The target was a Halobacterial output domain-containing protein from Archaea.

Target sequence: MTEQEGRFLVTHADAESAVLKDVDRGQVHTLAENPGVEEQEVIEGTVAPEPPMEVQYRLVDFESRCRLSVEHSAEPPTKQERDIAAEQPEGELTTRERAGTGELHVLTVPDAETEAAVEDVLDDEGTLARAARLGVNRVEIRSDDGVVSVRYLP

Starting minibinder sequence: MVEEIVQFLLDSGVDLEEIVKEYSKEELRALYLSFKEKYERGEFSYAQIIFYFEYSKVLEKVLS

This is the structural model for those sequences.
């Protein structure tokens, strides 16, 4: 195996090792040593198999490195987001593109399940992976009365 | 086999446009039907519902 360029989410890091997930291909790379990366960072760079067994990897180089944030905001969904949610059945999702970078996801749920839906999104590794693929640094979740807005923001 | 792939895709959060290249159209349709069944039975978390709708959009593009 040769060097592989990609976008990697750091899913685990301690003093001895790190685990990088290629967010486009899904491949997991366990690093032989931690070169100083931290959990929830996104690395755009290159990995290579580590001799002699080539079952572990090393981070050869990187072009960028950033830490992602995901948080539940105290601000309510916008009027646009509430209007979107009102026009779709419970359990359905609408996606909107943002000008430039990022996305908006609006999920409609039963009012009583609003907080559970927010927690499901906060706990989901897929949320972080999607942010990494979009090239954004921040995920803001807004919610109110059956509306859950997941905002992928630079 | 199909159930394992479904669970892998739901858990991993991979780029769907890349991963669909590894499967035939028949396999992609079978995966979609499995996802749809789980969605209709209420078996998904809300994060998984988001994934399901994203996969449906990719599938419409690939199969059209």
């Amino acid at each position: 195996m040769t060097e592989q360029e990609g976008r990697f989410l750091v899913t685990h890091a301690d003093a001895e090792s790190a685990v990088l997930k290629d967010v486009d291909r899904g491949q997991v790379h366990t690093l032989a040593e931690n070169p100083g990366v931290e959990e929830q960072e996104v690395i755009e760079g290159t990995v290579a198999p580590e001799p002699p067994m080539e079952v572990q990897y090393r981070l050869v180089d990187f072009e960028s490195r950033c830490r992602l944030s995901v948080e539940h905001s105290a601000e309510p969904p916008t009027k646009q987001e509430r209007d979107i949610a009102a026009e779709q059945p419970e359990g359905e999702l609408t996606t909107r593109e943002r000008a430039g970078t990022g996305e908006l996801h609006v999920l409609t749920v039963p009012d009583a399940e609003t907080e559970a839906a927010v927690e499901d999104v906060l706990d989901d590794e897929g949320t972080l992976a999607r942010a990494a693929r979009l090239g954004v640094n921040r995920v803001e979740i807004r919610s109110d009365d059956g509306v859950v807005s997941v905002r992928y923001l630079p | 086999m199909v159930e394992e792939i479904v669970q892998f895709l739901l858990d991993s959060g991979v780029d769907l446009e890349e991963i669909v290249k590894e499967y035939s159209k028949e396999e992609l349709r079978a995966l979609y039907l499995s996802f749809k069944e789980k969605y209709e039975r209420g078996e998904f978390s809300y994060a998984q519902i988001i994934f399901y709708f994203e996969y449906s959009k990719v599938l419409e593009k690939v199969l059209s």

All structures and outcomes here were computed predictions, and none was confirmed by experiment.

## Mutant 1: E54Y

The first mutation, E54Y in the binder's fourth helix, reduced predicted binding. The original glutamate had rested against target R130 and formed a salt bridge with it, despite lying near the negative charge of target E103. Tyrosine yielded no reliable model of the complex, so perhaps that salt bridge was worth more than the repulsion cost. The starting sequence remained the working design.

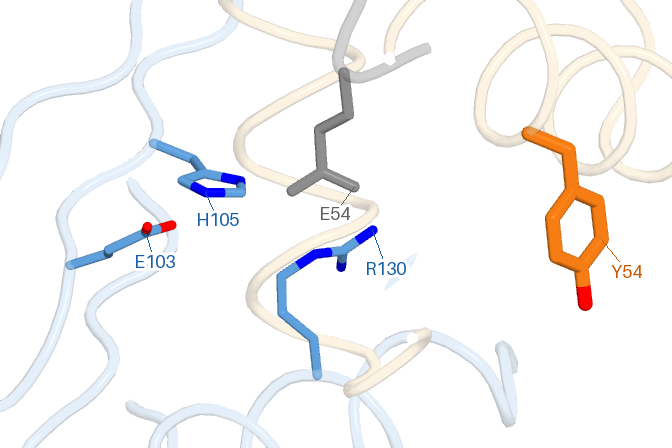
E54Y overlaid on the earlier pose, with the old side chain in gray, the new one in orange, and target E103, H105 and R130 in blue. Throughout, dashed lines are the polar contacts of just the one model drawn; the discussion ignores those that don't recur across predictions.

## Mutant 2: D15N

D15N, in the loop after the binder's first helix, was predicted to improve binding. The aspartate had made a backbone-to-backbone hydrogen bond with target D24, which brought like charges close together. Asparagine kept that bond and the packing against target D24 and R133, while adding a hydrogen bond to D24 and a backbone bond with target V23. An amide of similar size probably helped by turning a repelling group into a hydrogen bond donor. This became the working design.

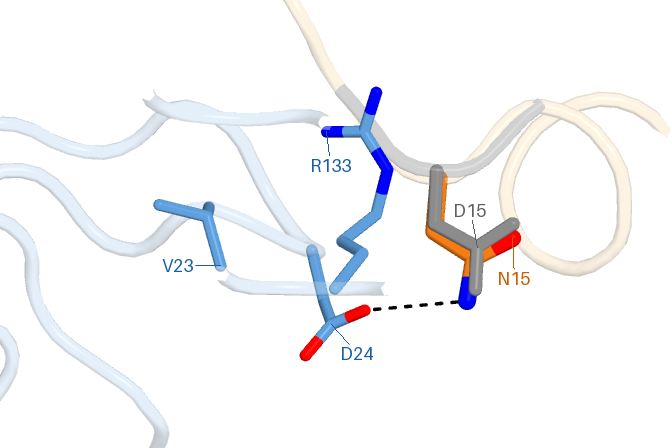
D15N beside target V23, D24 and R133.

## Mutant 3: F8R and E54Q

Combining F8R in the first helix with E54Q in the fourth ranked far lower than the working design. Binder F8 had made no consistent contact, whereas E54 had paired with target R130. The mutant could not be placed with confidence. Neutral glutamine cannot form a salt bridge, which offered one explanation, although the new arginine might also have contributed. Both mutations were dropped.

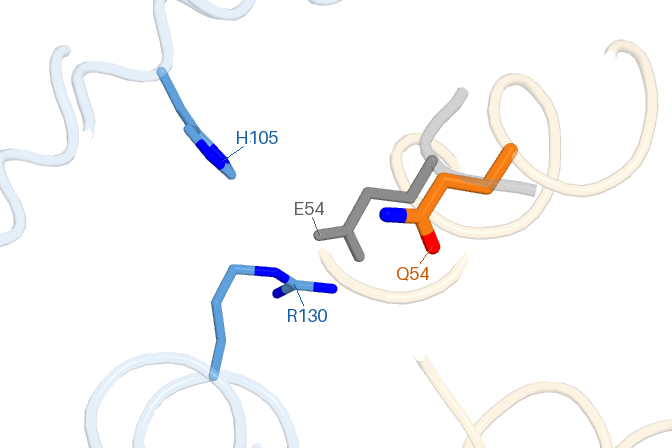
E54Q near target H105 and R130.

## Mutant 4: S12P and N15L

S12P and N15L together were expected to reduce affinity sharply. Binder S12, at the end of the first helix, had bonded through its backbone to target K21, and N15 in the loop had bonded to target D24. No dependable arrangement emerged for the mutant. Proline may have distorted the helix end, and leucine lacked the amide for side-chain hydrogen bonding, but their effects could not be separated.

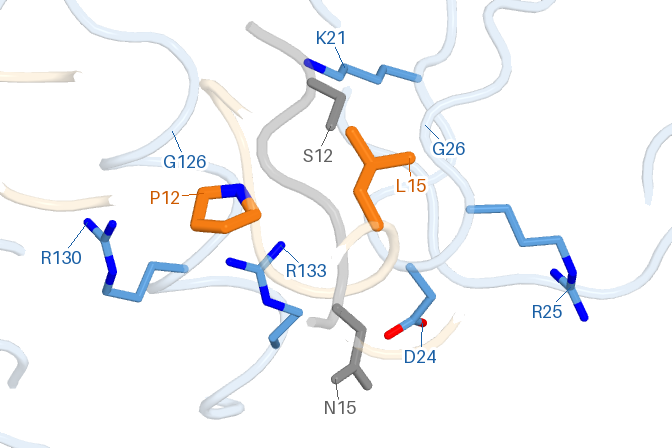
S12P and N15L superimposed on the earlier pose, near target K21, D24, R25 and R133.

## Mutant 5: Y39H and Y46M

With Y39H in the third helix and Y46M in the fourth, predicted binding was greatly reduced. Binder Y39 had touched target G91 and hydrogen-bonded to its backbone. Binder Y46 had lain across target L107, V109, E113, A117 and D120, with a hydrogen bond to E113. The new complex was uncertain, but histidine plausibly lacked the reach, and methionine offered neither a ring nor a hydroxyl.

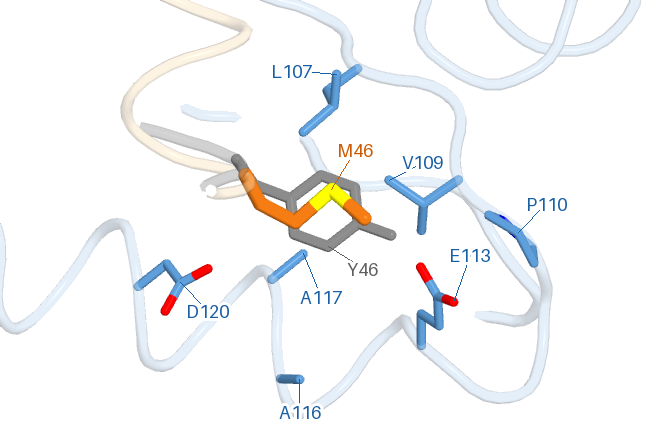
Y46M among target L107, V109, E113, A117 and D120.

## Mutant 6: S45T and A47G

The pair S45T and A47G, where a loop entered the binder's fourth helix, ranked higher. Serine had only grazed target D120, and threonine, with its extra methyl group, settled against it. Meanwhile, glycine gave up most of alanine's contact with target D120 and D124. The gain could have come from added packing, from relieved crowding, or from both. The two mutations joined D15N in the working design.

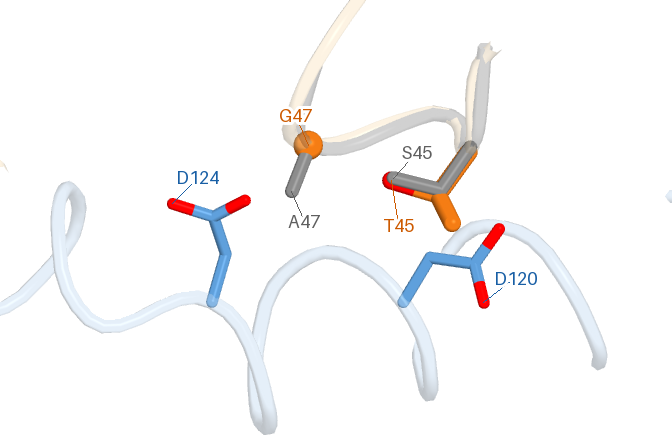
S45T and A47G next to target D120 and D124.

## Mutant 7: Y46E and I49E

Introducing Y46E and I49E into the fourth helix was predicted to be very harmful. Binder Y46 had covered the patch around target V109 and A117, while I49 had lightly brushed target G91 and L107. There was no trustworthy model of the new contacts. Glutamates probably suited this surface poorly, since it was partly nonpolar and bordered by the acidic target residues E113 and D120.

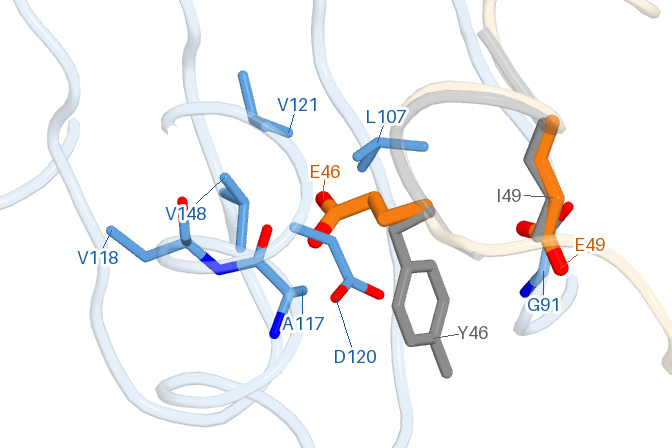
Y46E and I49E laid over the earlier pose, with target G91, L107, A117 and D120.

## Mutant 8: Y39L and F53L

Y39L and F53L, in the third and fourth helices, were predicted to impair binding severely. Binder Y39 had bonded to the backbone of target G91, and F53 had leaned on the adjoining strand residues, target E92 and L93. The mutant's position was unresolved. Leucine preserved hydrophobic character, so the missing hydroxyl or the lost ring surfaces seemed the likelier cause.

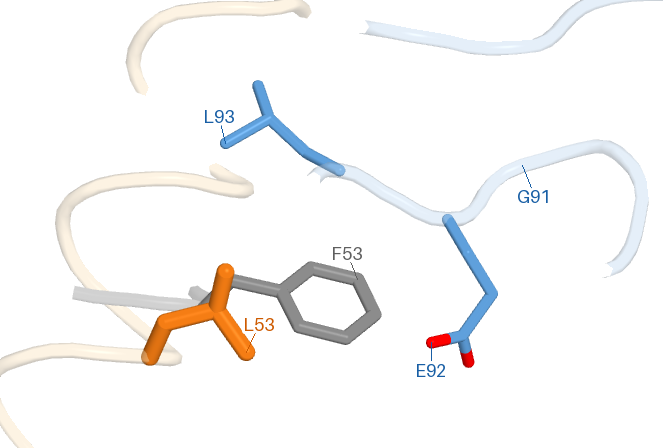
F53L beside target G91, E92 and L93.

## Mutant 9: V14L and E54D

The mutant carrying V14L and E54D ranked much lower. In the binder's first loop, V14 had contacted target R25, while E54 in the fourth helix had reached target R130. No convincing complex was predicted. Aspartate retained the charge but may have been too short for the salt bridge, and the larger leucine could equally have crowded the loop.

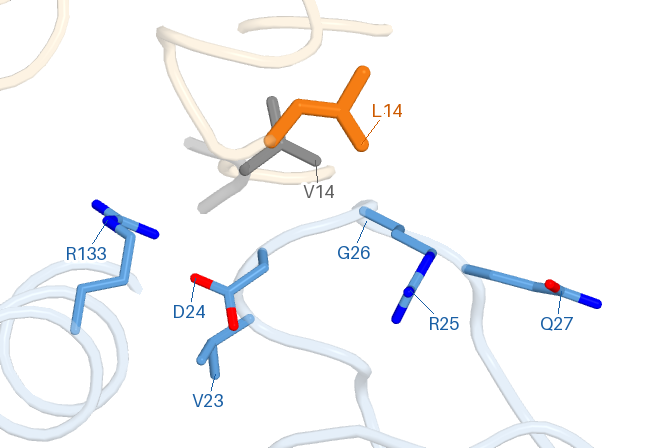
V14L near target D24, R25, G26 and R133.

## Mutant 10: Y46S

On its own, Y46S in the fourth helix was expected to reduce affinity. Serine kept the backbone hydrogen bond to target D120 and still touched target A117, but lost tyrosine's bond to E113 and its packing against V109, E113 and D120. A new contact between binder I50 and target H105 did not compensate. This suggested that the broad ring and its distant hydroxyl mattered, and tyrosine stayed.

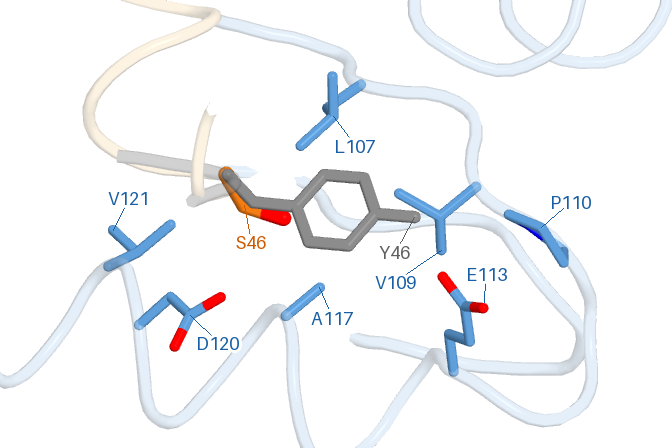
Y46S facing target V109, E113, A117 and D120.

## Mutant 11: D11S and E54K

D11S in the first helix and E54K in the fourth strongly reduced predicted binding. Binder D11 had made only glancing contact with target K21 and E125. At binder position 54, lysine put a positive charge where glutamate had attracted target R130. Repulsion was a reasonable suspicion, though with two mutations and no reliable structure it remained an inference.

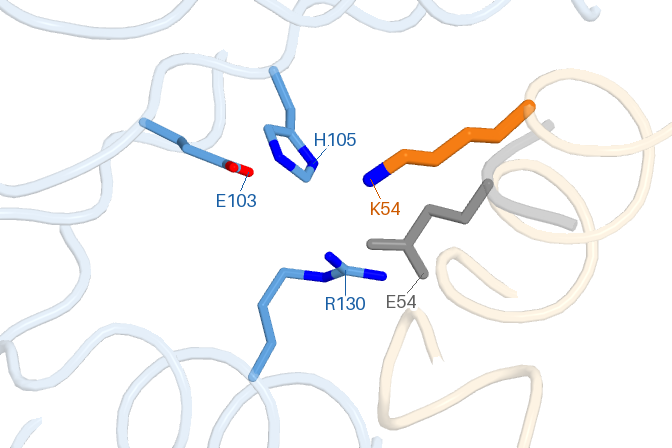
E54K with target E103, H105 and R130.

## Mutant 12: I19V

I19V, in the binder's second helix, left predicted binding essentially unchanged. Neither isoleucine nor valine made lasting contact with the target, so trimming a methyl group here apparently mattered little to the interface. The working design kept isoleucine.

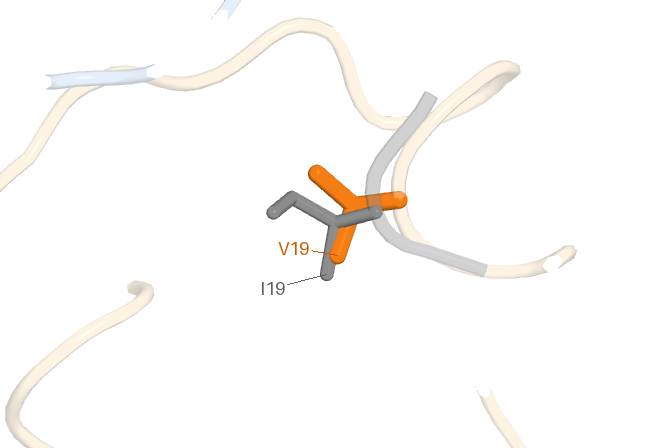
I19V, with no target residue close enough to be drawn.

## Mutant 13: F53L

F53L, this time alone, was predicted to be harmful. Leucine on the fourth helix still met target L93 but no longer covered target E92, and the neighboring binder E54 lost its packing against target R130. The aromatic ring therefore seemed to span the target strand, and perhaps position its neighbor, better than a smaller branched side chain could.

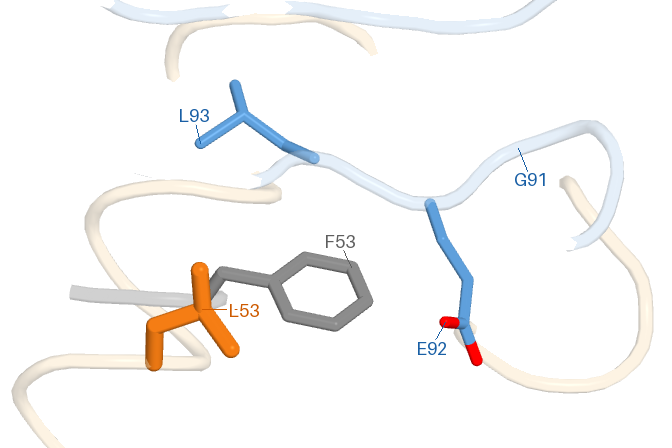
F53L against target G91, E92 and L93.

## Mutant 14: Y46L and G47K

Together, Y46L and G47K at the start of the fourth helix ranked far lower. Binder Y46 had supplied broad packing and a bond to target E113, while G47 had just skimmed target D120 and D124. The mutant found no well-defined placement. Lysine might have seemed a match for those aspartates, but its bulk, the loss of tyrosine, or both presumably outweighed any attraction.

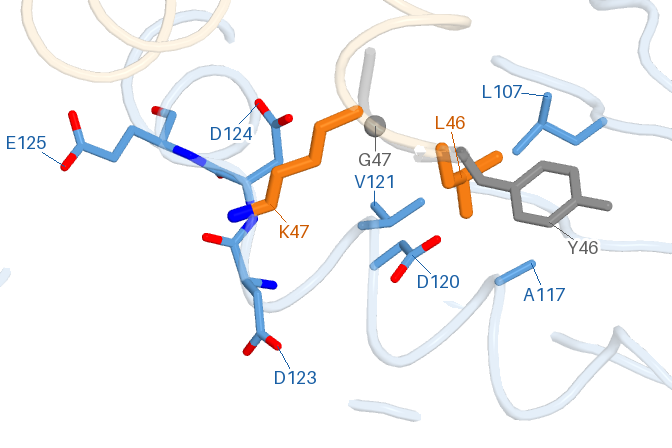
Y46L and G47K overlaid on the earlier pose, near target L107, A117, D120 and D124.

## Mutant 15: G47H

The single mutation G47H was predicted to impair binding greatly. Glycine had sat lightly against target D120 and D124, and with histidine the complex could no longer be modelled confidently. Because alanine had also fitted at this binder position, the simplest reading was that the fourth helix approached the target too closely here to accept a large side chain.

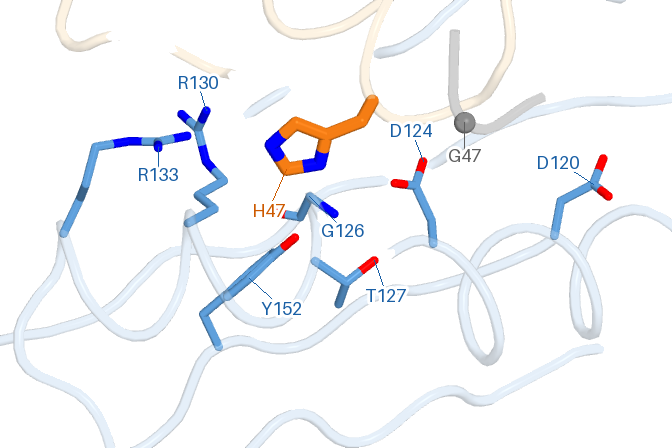
G47H among target D120, D124, T127 and R130.

## Mutant 16: Y39I and F53V

Y39I with F53V was expected to reduce affinity substantially. The original rings, on the binder's third and fourth helices, had covered the target strand from G91 to L93. Their replacements gave no credible bound structure. Both were shorter and branched near the backbone, which could have cost reach as well as helix stability, and neither was retained.

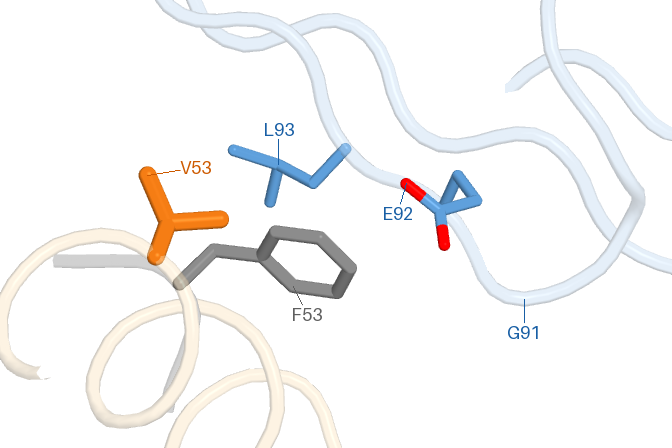
F53V alongside target G91, E92 and L93.

## Mutant 17: F53W

F53W in the fourth helix was predicted to be harmless, ranking about level with the working design. Tryptophan preserved the packing against target E92 and L93 and added a hydrogen bond to the backbone of target G91. That fitted a preference for an aromatic ring, although the contacts did not explain why the extra bond brought no gain. Phenylalanine stayed.

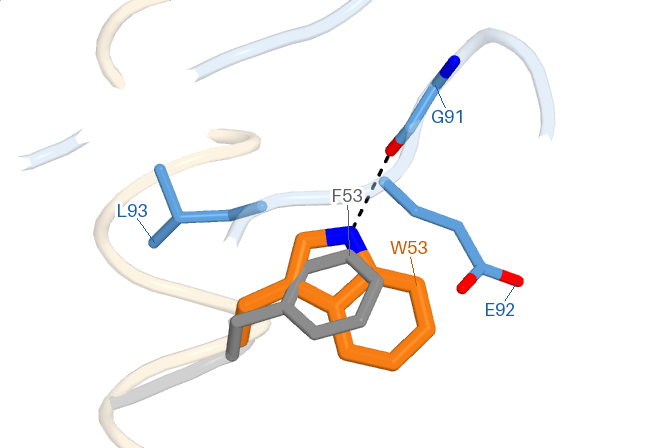
F53W next to target G91, E92 and L93.

## Mutant 18: F8Y and F51T

With F8Y in the first helix and F51T in the fourth, predicted binding was improved. Neither phenylalanine had engaged the target consistently. Now binder Y8 hydrogen-bonded to the backbone of target R25, and binder T51 to target R130. Elsewhere, binder E18 came against target D24, the backbone of binder Q48 bonded to target D124, and binder I50 met target H105. The hydroxyls probably suited these polar surroundings, though neither mutation could be credited separately. Both entered the working design.

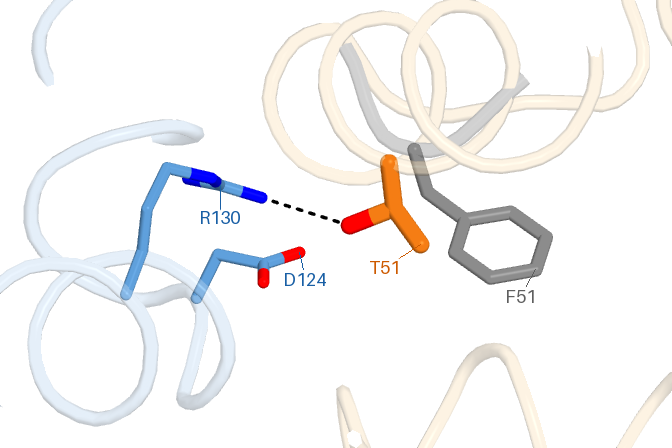
F51T near target D124 and R130.

## Mutant 19: S12A and K61R

S12A in the first helix and K61R in the fourth made no appreciable difference to predicted binding. Alanine maintained the hydrogen bond to target K21, presumably because it relied on the binder's backbone. At binder position 61, neither lysine nor arginine held a steady contact. These mutations were not carried forward.

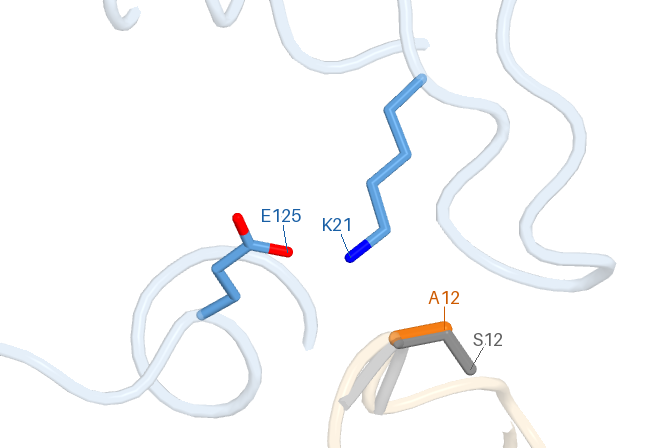
S12A beside target K21 and E125.

## The final design

The best design overall was mutant 18, which carried F8Y, D15N, S45T, A47G and F51T. It ranked far higher than the starting binder, and its interface was predicted with confidence.

Final sequence: MVEEIVQYLLDSGVNLEEIVKEYSKEELRALYLSFKEKYERGEFTYGQIITYFEYSKVLEKVLS

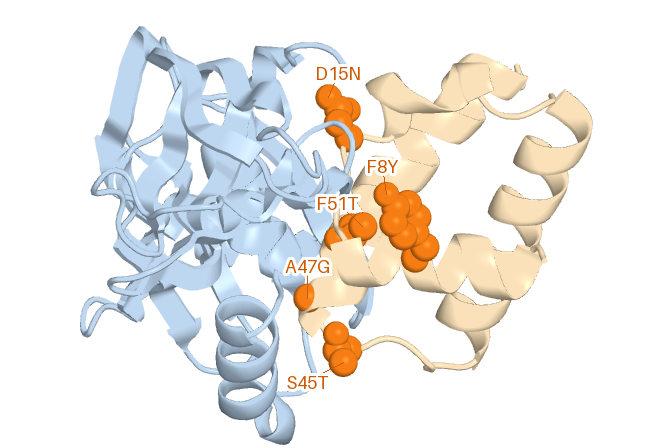
The whole final complex, with the target in pale blue, the binder in pale orange, and side chains that differ from the start as orange spheres.

The predictions favored a binder whose fourth helix carried much of the interface. They preferred tyrosine at position 46 for the patch around target V109, E113 and A117, phenylalanine or tryptophan at 53 over target E92 and L93, and glutamate at 54 opposite target R130. Binder I50 added packing against target L93, H105 and V121. Binder Y39 reached the backbone of target G91, although it was never varied alone.

Around that core, the predictions favored neutral hydrogen-bonding side chains, most clearly asparagine at binder position 15 beside target D24. Binder Y8 and T51 were supported as a pair, as were T45 and G47. The changes to avoid, for predicted binding, were bulk at binder position 47, a negative charge at 15, smaller nonaromatic residues at 46 or 53, and loss of the glutamate at 54.